The target is acyl carrier protein from the Terrabacteria group, a small protein that carries growing acyl chains during fatty acid synthesis. The site is mostly helical, with exposed hydrophobic side chains set among acidic ones, and the binder is a nanobody. All structures and outcomes here are computed predictions, and none comes from an assay.

Target sequence: MADAVFEKVRKIIVEQLGVEDDEVTLESSFIDDLGADSLDIVELIMALEEEFDIEIPDSEAEKISTVGDAVEYIKNNS

Starting nanobody: AVQLQASGGGFVQPGGSLRLSCAASGFTVIDASMGWFRQAPGKEREFVSYISAGDGRTYYEDSVKGRFTISRDNSKNTVYLQMNSLRAEDTATYYCAARVRDPRTPRGELYWGQGTQVTVSS

The two are predicted to dock like this:
């Protein structure tokens, strides 16, 4: 696997949203492409914070729309 | 049928307290992820508080941390939002939501209650 952060994020997304591995790309939108609802977003943020031992303030969470956004935030803050 | 009934809203002065209730039917609250959201006039609905299925882990929007407490009473099948130190910006319609597991879709579906109005004004 070329990107360990991406692979960990993908695993969390697959588990939480029940999507297929190949549906999760850096360009995938959580809401529009992966079908996340309002509680899914909260649970995803919590899972990412726990997995990577980071904090994602609400102001930063609002900027996370795609899987790539989440991966970039984690890389910049872990 | 899954139903969520939110209540407990009202008019309160700044610094006051209210407790919102979300009574559930059609599922058991311990088995659902549940949350409170709010919407002020002219604004988008925003997250307030969350309690996880099973172990009851809680999570709060930054501006309400330390003031609001989400809790669950399994004997009454009800989730509460205790709101202390209320401010004018907390004025909104408050909605409870639940993700209820369906045997056909293990991830579950999201259900919303009707809103209850909270108005904080002097």
């Amino acid at each position: 696997m070329a990107d360990a952060v991406f692979e960990k994020v993908r695993k969390i997304i697959v588990e939480q949203l029940g999507v297929e591995d190949d549906e999760v790309t850096l360009e995938s939108s959580f809401i529009d492409d992966l079908g996340a609802d309002s509680l899914d977003i909260v649970e995803l943020i919590m899972a990412l914070e726990e997995e990577f031992d980071i904090e994602i303030p609400d102001s930063e969470a609002e900027k996370i729309s795609t899987v790539g956004d989440a991966v970039e935030y984690i890389k910049n803050n872990s | 049928a899954v139903q969520l009934q939110a209540s407990g809203g009202g008019f309160v002065q700044p610094g006051g307290s209210l407790r919102l209730s979300c009574a559930a039917s059609g599922f058991t609250v311990i088995d659902a992820s549940m949350g409170w959201f709010r919407q002020a006039p002219g604004k988008e609905r925003e997250f307030v508080s969350y309690i996880s299925a099973g172990d009851g882990r809680t999570y709060y929007e930054d501006s309400v941390k330390g003031r609001f407490t989400i809790s669950r009473d399994n004997s009454k099948n009800t989730v509460y939002l205790q709101m202390n130190s209320l401010r004018a910006e907390d004025t909104a319609t408050y909605y409870c939501a639940a993700r209820v597991r369906d045997p056909r879709t293990p991830r579950g579906e999201l259900y919303w209650g009707q809103g209850t109005q909270v108005t904080v004004s002097s």

Numbering runs sequentially along each chain rather than by an antibody scheme. On the target, Leu39, Val42 and Met46 form a hydrophobic strip bordered by Asp37, Asp40, Glu43 and Glu49. Each candidate carries mutations in the binder and is compared with the baseline, the best design so far.

## Candidate 1: positions 33 and 99

In this model, tyrosine in place of Ser33 and asparagine in place of Arg99 appear to leave the binder far worse at binding. In the baseline, Ser33 in CDR1 hydrogen-bonds to target Glu43, and Arg99 in CDR3 forms salt bridges with target Asp37, Asp40 and Glu43. The candidate cannot be placed reliably, so lost charge pairing is only a plausible cause.

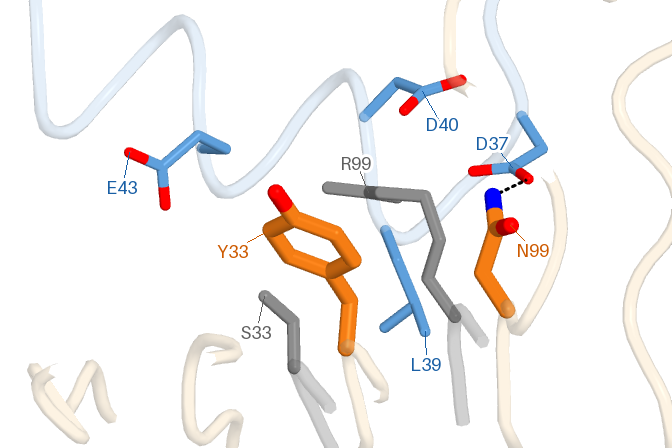
Tyrosine for Ser33 and asparagine for Arg99 near target Asp37, Leu39, Asp40 and Glu43, with old side chains gray, new ones orange and target residues blue. Only one of the repeated predictions is pictured each time, with dashes for its possible hydrogen bonds; some don't hold up in repeat predictions, and the text doesn't count them.

## Candidate 2: positions 50 and 99

With alanine in place of Tyr50 and leucine in place of Arg99, the binder is predicted to prove far inferior. Tyr50 in CDR2 lies across the hydrophobic strip and hydrogen-bonds to target Glu43. Alanine removes that ring, while leucine removes a charge facing the target's acids. No dependable pose emerges, and either loss could be responsible.

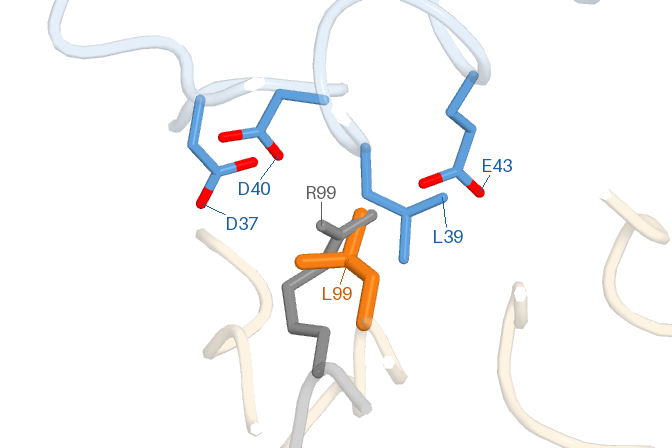
Leucine for Arg99, with target Asp37, Leu39, Asp40 and Glu43.

## Candidate 3: positions 33 and 50

With threonine in place of Ser33 and aspartate in place of Tyr50, the binder is predicted to bind more loosely. Thr33 trades the hydrogen bond to target Glu43 for contact with Leu39. Asp50 reaches only Leu39 of the strip and puts a negative charge near Glu43, probably adding repulsion to the lost coverage.

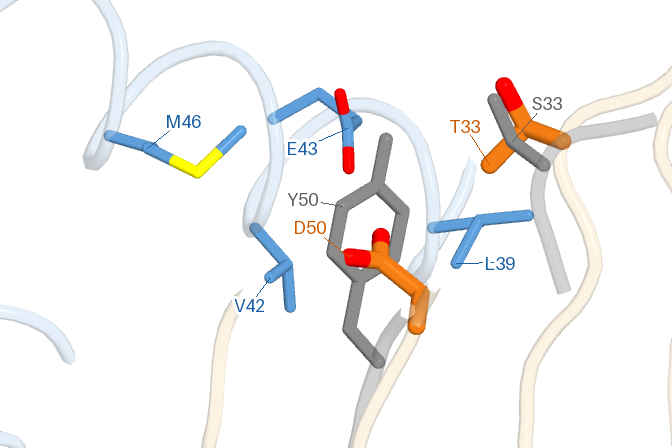
Threonine for Ser33 and aspartate for Tyr50, with target Leu39, Val42, Glu43 and Met46.

## Candidate 4: positions 59 and 98

If you put valine in place of both Tyr59 and Ala98, predicted binding goes down. Tyr59 in CDR2 rests against target Val42 and Met46, whereas the shorter valine reaches only Met46. Position 98 in CDR3 merely grazes target Leu39 before and after. Reduced packing may matter, but either mutation could carry the cost.

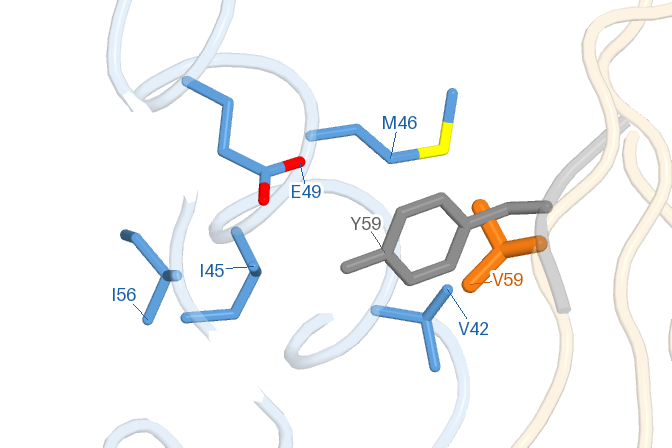
Valine for Tyr59, with target Val42, Met46 and Glu49.

## Candidate 5: positions 59 and 99

The variant with lysine in place of both Tyr59 and Arg99 gains predicted affinity. Lys59 gives up target Val42 but keeps Met46 and adds a salt bridge to Glu49. Lysine seems suited to this border, with a hydrocarbon stem for the strip and a charged tip for the acid. Lys99 still pairs with target Asp37 and Asp40, although it leaves Glu43 and Leu39. Neither mutation can be credited alone, and both enter the baseline.

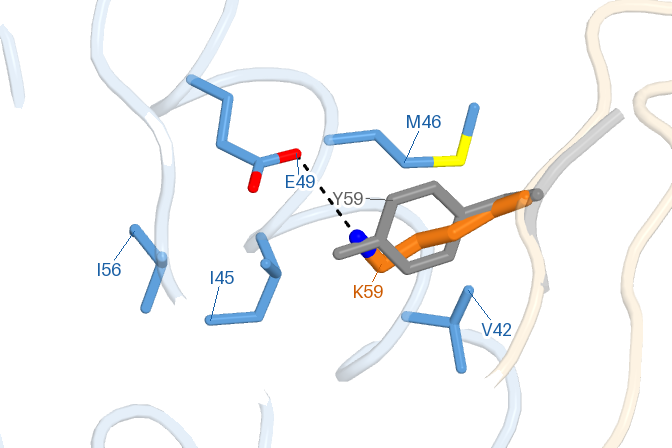
Lysine for Tyr59, with target Val42, Met46 and Glu49.

## Candidate 6: positions 101 and 107

With asparagine in place of Arg101 and leucine in place of Arg107, the binder is expected to hold on more loosely than the baseline does. Both sit in CDR3. Asn101 loses the baseline's salt bridge to target Glu43. Leu107 touches target Leu17 but cannot reproduce arginine's hydrogen bonds to the backbone of Leu17 and Gly35. Either polar loss could contribute.

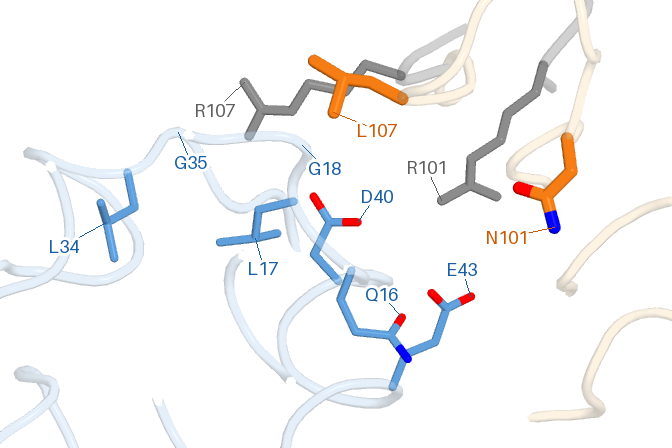
Asparagine for Arg101 and leucine for Arg107, with target Leu17, Gly35 and Glu43.

## Candidate 7: positions 50 and 101

In this model, lysine in place of Tyr50 and histidine in place of Arg101 appear to leave binding much weaker. Lys50 forms a salt bridge with target Glu43 and retains Val42 and Met46, but loses Leu39. His101 gives up arginine's bridge to Glu43. The new charge pair apparently cannot offset these losses.

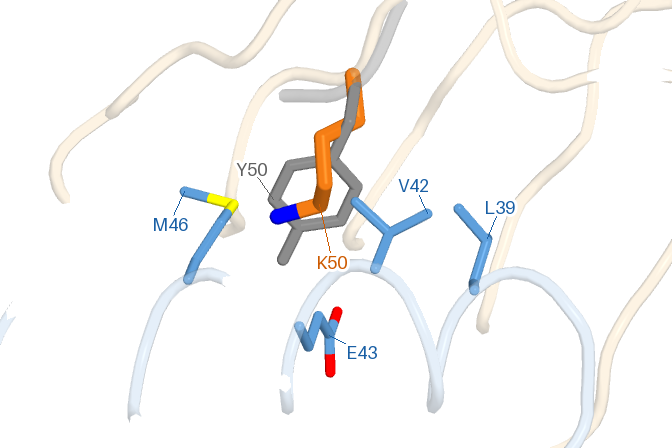
Lysine for Tyr50, with target Leu39, Val42, Glu43 and Met46.

## Candidate 8: position 58

With leucine in place of Thr58, the binder is predicted to prove about equivalent. Either side chain at this CDR2 position only brushes target Met46, so extra hydrophobic surface probably has little to bury against. The baseline keeps threonine.

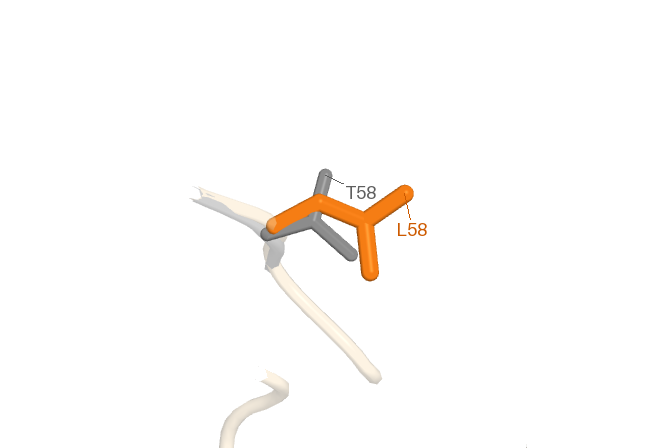
Leucine for Thr58, with no target residue close enough to draw.

## Candidate 9: position 98

With leucine in place of Ala98, the binder is expected to bind more loosely. Both residues make only glancing contact with target Leu39, so the contacts do not explain the decline.

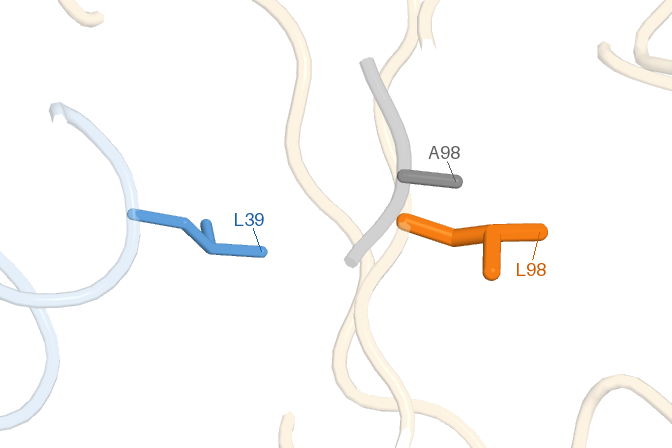
Leucine for Ala98, with target Leu39.

## Candidate 10: position 33

If you put methionine in place of Ser33, predicted binding goes up. Serine's hydrogen bond to target Glu43 gives way to packing against Leu39 and Glu43, suggesting that a long, flexible, nonpolar side chain fits this edge of the strip. Other binder residues adjust: Arg57 gains a salt bridge to target Glu43 as Arg101 loses its own, and Lys59 now reaches target Val42. Met33 joins the baseline.

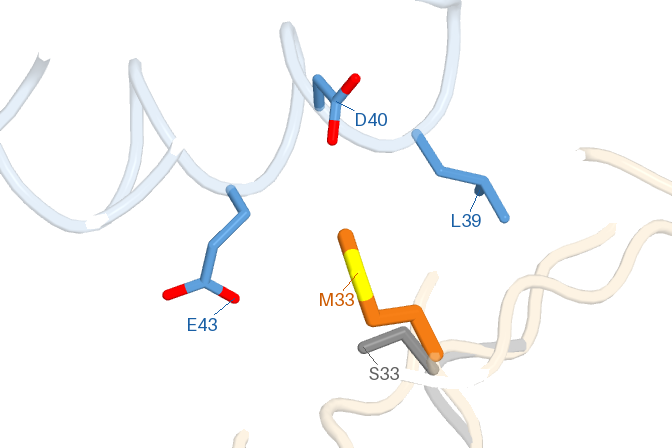
Methionine for Ser33, with target Leu39, Asp40 and Glu43.

## Candidate 11: position 101

The variant with lysine in place of Arg101 roughly keeps its predicted affinity. Arg101 now only skims target Gln16, and lysine does likewise with the same charge, so little changes at the interface. Arginine stays.

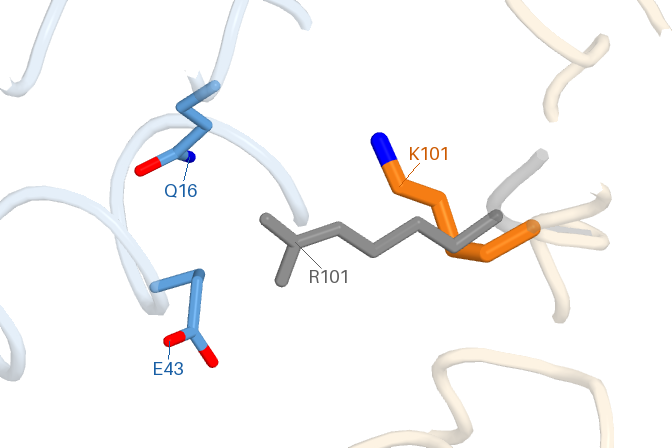
Lysine for Arg101, with target Gln16 and Glu43.

## Candidate 12: positions 35 and 101

With glutamate in place of Gly35 and lysine in place of Arg101, the binder is expected to hold on far more loosely than the baseline. Binder Gly35 in CDR1 scarcely meets target Leu39. Glutamate presses against it and hydrogen-bonds to target Ser38, but binder Phe37 loses its Leu39 contact, and Lys101 has no lasting partner. Since Lys101 alone is predicted to be neutral, glutamate is the likelier cause, perhaps by crowding a charge against the strip.

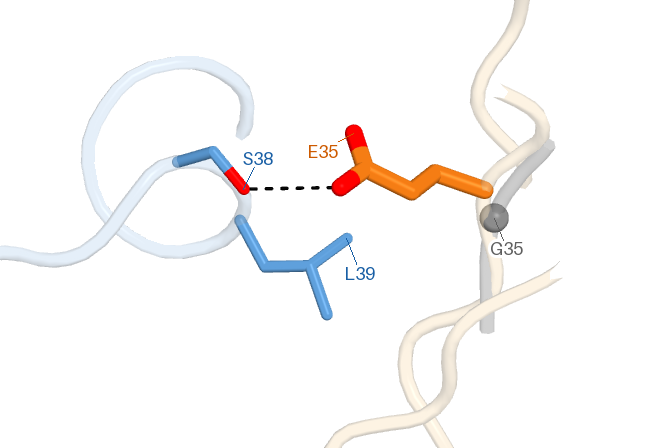
Glutamate for binder Gly35, with target Ser38 and Leu39.

## Candidate 13: position 105

In this model, aspartate in place of Thr105 appears to leave the binder no better or worse. Neither residue at this CDR3 position steadily contacts the target, which may be why the negative charge is tolerated. Threonine stays.

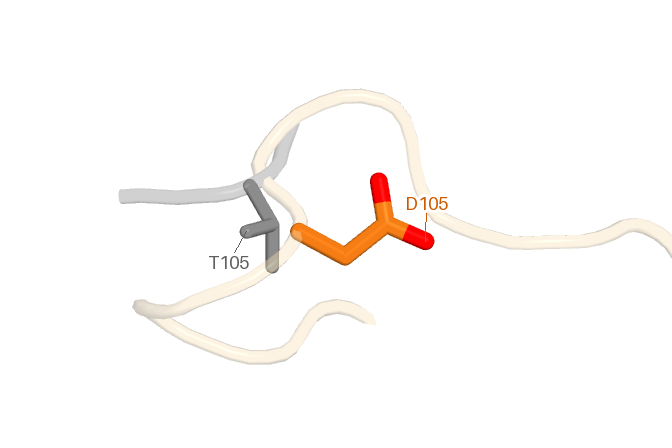
Aspartate for Thr105, with no target residue close enough to draw.

## Candidate 14: positions 99 and 110

With arginine in place of Lys99 and glutamate in place of Leu110, the binder is predicted to prove far inferior. Arg99 keeps the salt bridge to target Asp40 but loses that to Asp37. Glu110 in CDR3 preserves leucine's contacts with target Asp37 and Leu39 and adds hydrogen bonds to the backbone of Ser38 and Leu39. However, its charge sits near Asp37, and repulsion there, with the lost bridge, may outweigh those bonds.

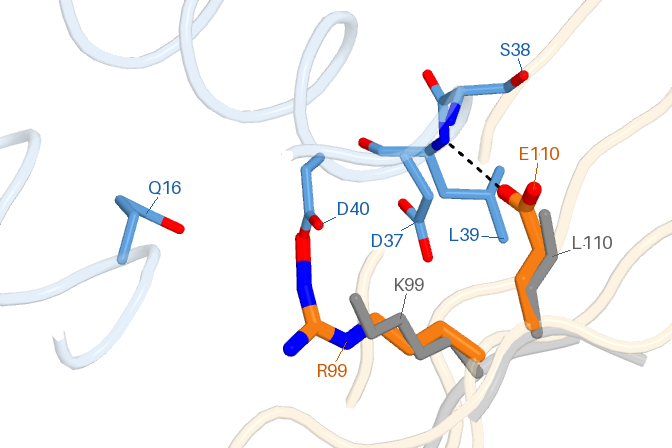
Arginine for Lys99 and glutamate for Leu110, with target Asp37, Ser38, Leu39 and Asp40.

## Candidate 15: position 58

With leucine in place of Thr58, now alongside Met33, the binder is predicted to bind much as before. Contact with target Met46 remains marginal for both residues, and the mutation is not carried forward.

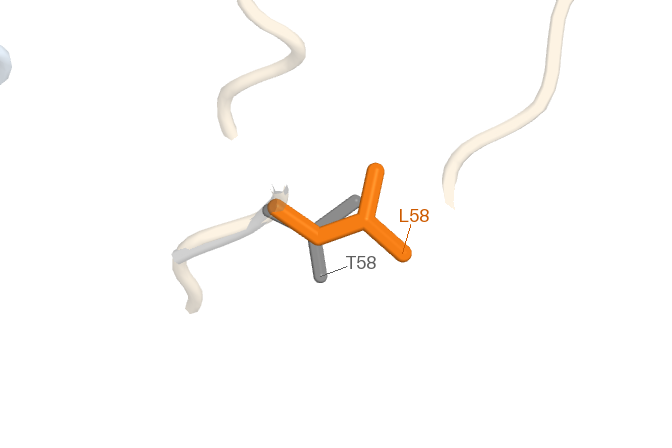
Leucine for Thr58, with no target residue near enough to show.

## Candidate 16: positions 33 and 57

If you put histidine in place of Met33 and methionine in place of Arg57, predicted binding goes down sharply. His33 hydrogen-bonds to target Glu43 but abandons Leu39. In CDR2, Met57 loses arginine's salt bridge to target Glu43 and its contact with Met46. Lost packing and lost charge pairing may both contribute.

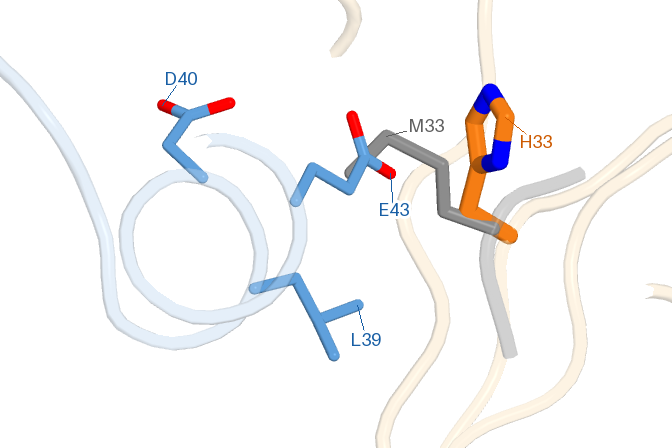
Histidine for Met33, with target Leu39, Asp40 and Glu43.

## Candidate 17: positions 99 and 107

The variant with methionine in place of Lys99 and tyrosine in place of Arg107 loses much predicted affinity. In the baseline, Lys99 pairs with target Asp37 and Asp40, while Arg107 hydrogen-bonds to the backbone of target Leu34 and Gly35. Removing positive charge plausibly hurts at this acidic site, but the candidate's placement is too uncertain to show new contacts.

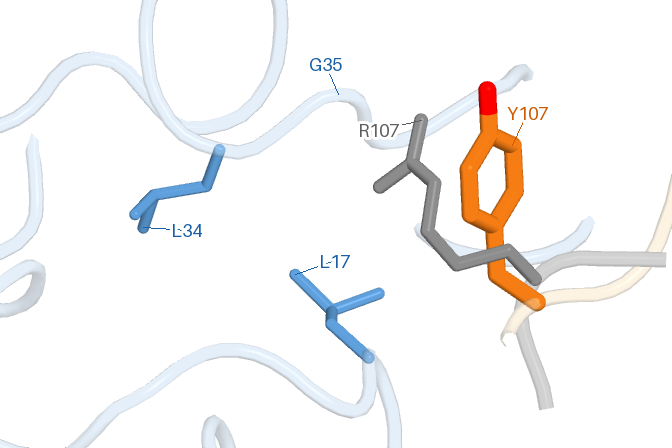
Tyrosine for Arg107, laid onto the earlier design's pose, with target Leu17, Leu34 and Gly35.

## Candidate 18: position 57

With threonine in place of Arg57, the binder is expected to hold on more loosely than the baseline. Threonine still touches target Met46, but the salt bridge to Glu43 disappears. This lone mutation suggests that arginine's charge and reach matter here.

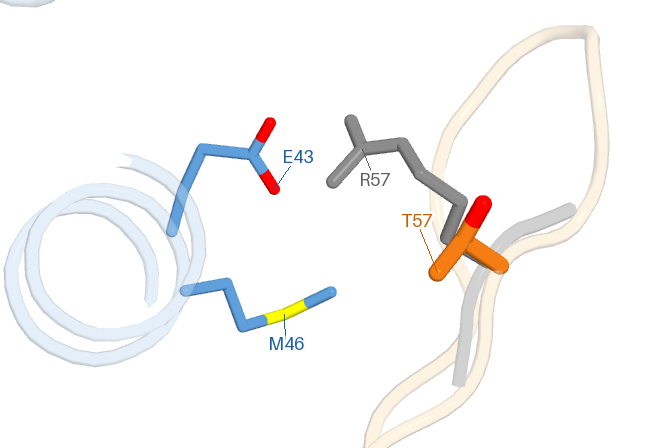
Threonine for Arg57, with target Glu43 and Met46.

## Candidate 19: position 110

In this model, tryptophan in place of Leu110 appears to leave the binder far worse at binding. Leucine nestles against target Asp37 and Leu39. The larger ring system may not fit, although without a trustworthy pose that remains an inference.

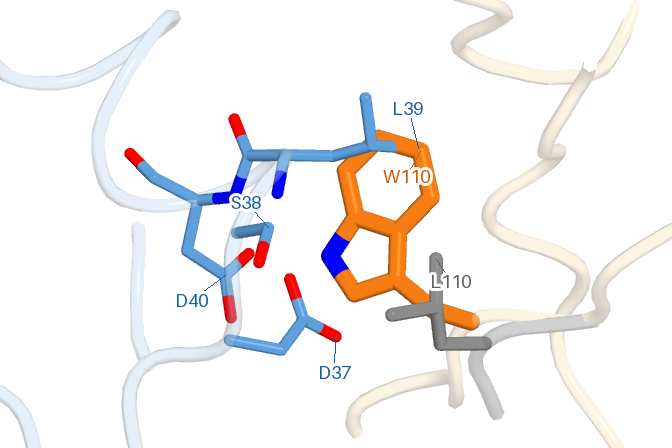
Tryptophan for Leu110, laid onto the earlier design's pose, with target Asp37, Ser38, Leu39 and Asp40.

## What the predictions favor

The best design is candidate 10, with methionine in place of Ser33 and lysine in place of both Tyr59 and Arg99. It is predicted to bind far better than the starting nanobody, with moderate confidence in its modelled interface.

Final sequence: AVQLQASGGGFVQPGGSLRLSCAASGFTVIDAMMGWFRQAPGKEREFVSYISAGDGRTKYEDSVKGRFTISRDNSKNTVYLQMNSLRAEDTATYYCAAKVRDPRTPRGELYWGQGTQVTVSS

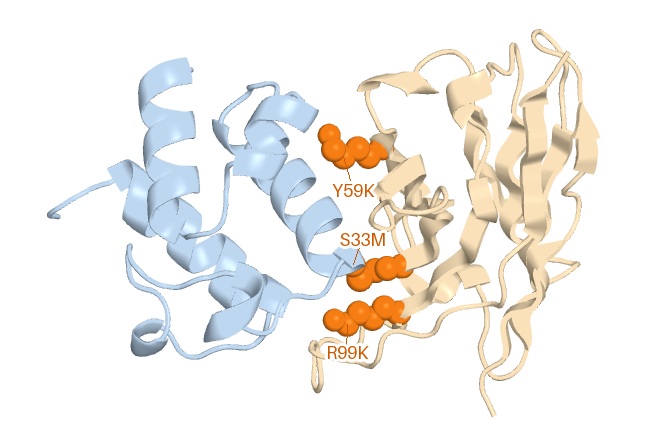
The final complex, with the target pale blue, the binder pale orange and side chains that differ from the start as orange spheres.

The predictions favor a binder that covers the target's Leu39, Val42 and Met46. That means a flexible nonpolar residue at binder position 33, tyrosine at 50 and a medium-sized hydrophobic residue at 110. Framework Phe37 and Phe47 also cover the strip, and Asp62 hydrogen-bonds to target Asp58, but these positions are untested.

Around the strip, they favor long, positive side chains: Arg57 for target Glu43, Lys59 for Glu49, and Lys99 for Asp37 and Asp40, with Arg107 donating hydrogen bonds to the target's backbone. The evidence at positions 50, 59, 99 and 107 comes only from paired mutations and is less certain.

They disfavor acidic residues at binder positions 35, 50 and 110, also tested only in pairs, as well as extra bulk at 98 or 110 and loss of the positive charges that pair with the target's acids. The peripheral swaps at 58 and 105, and lysine at 101, offer no predicted gain.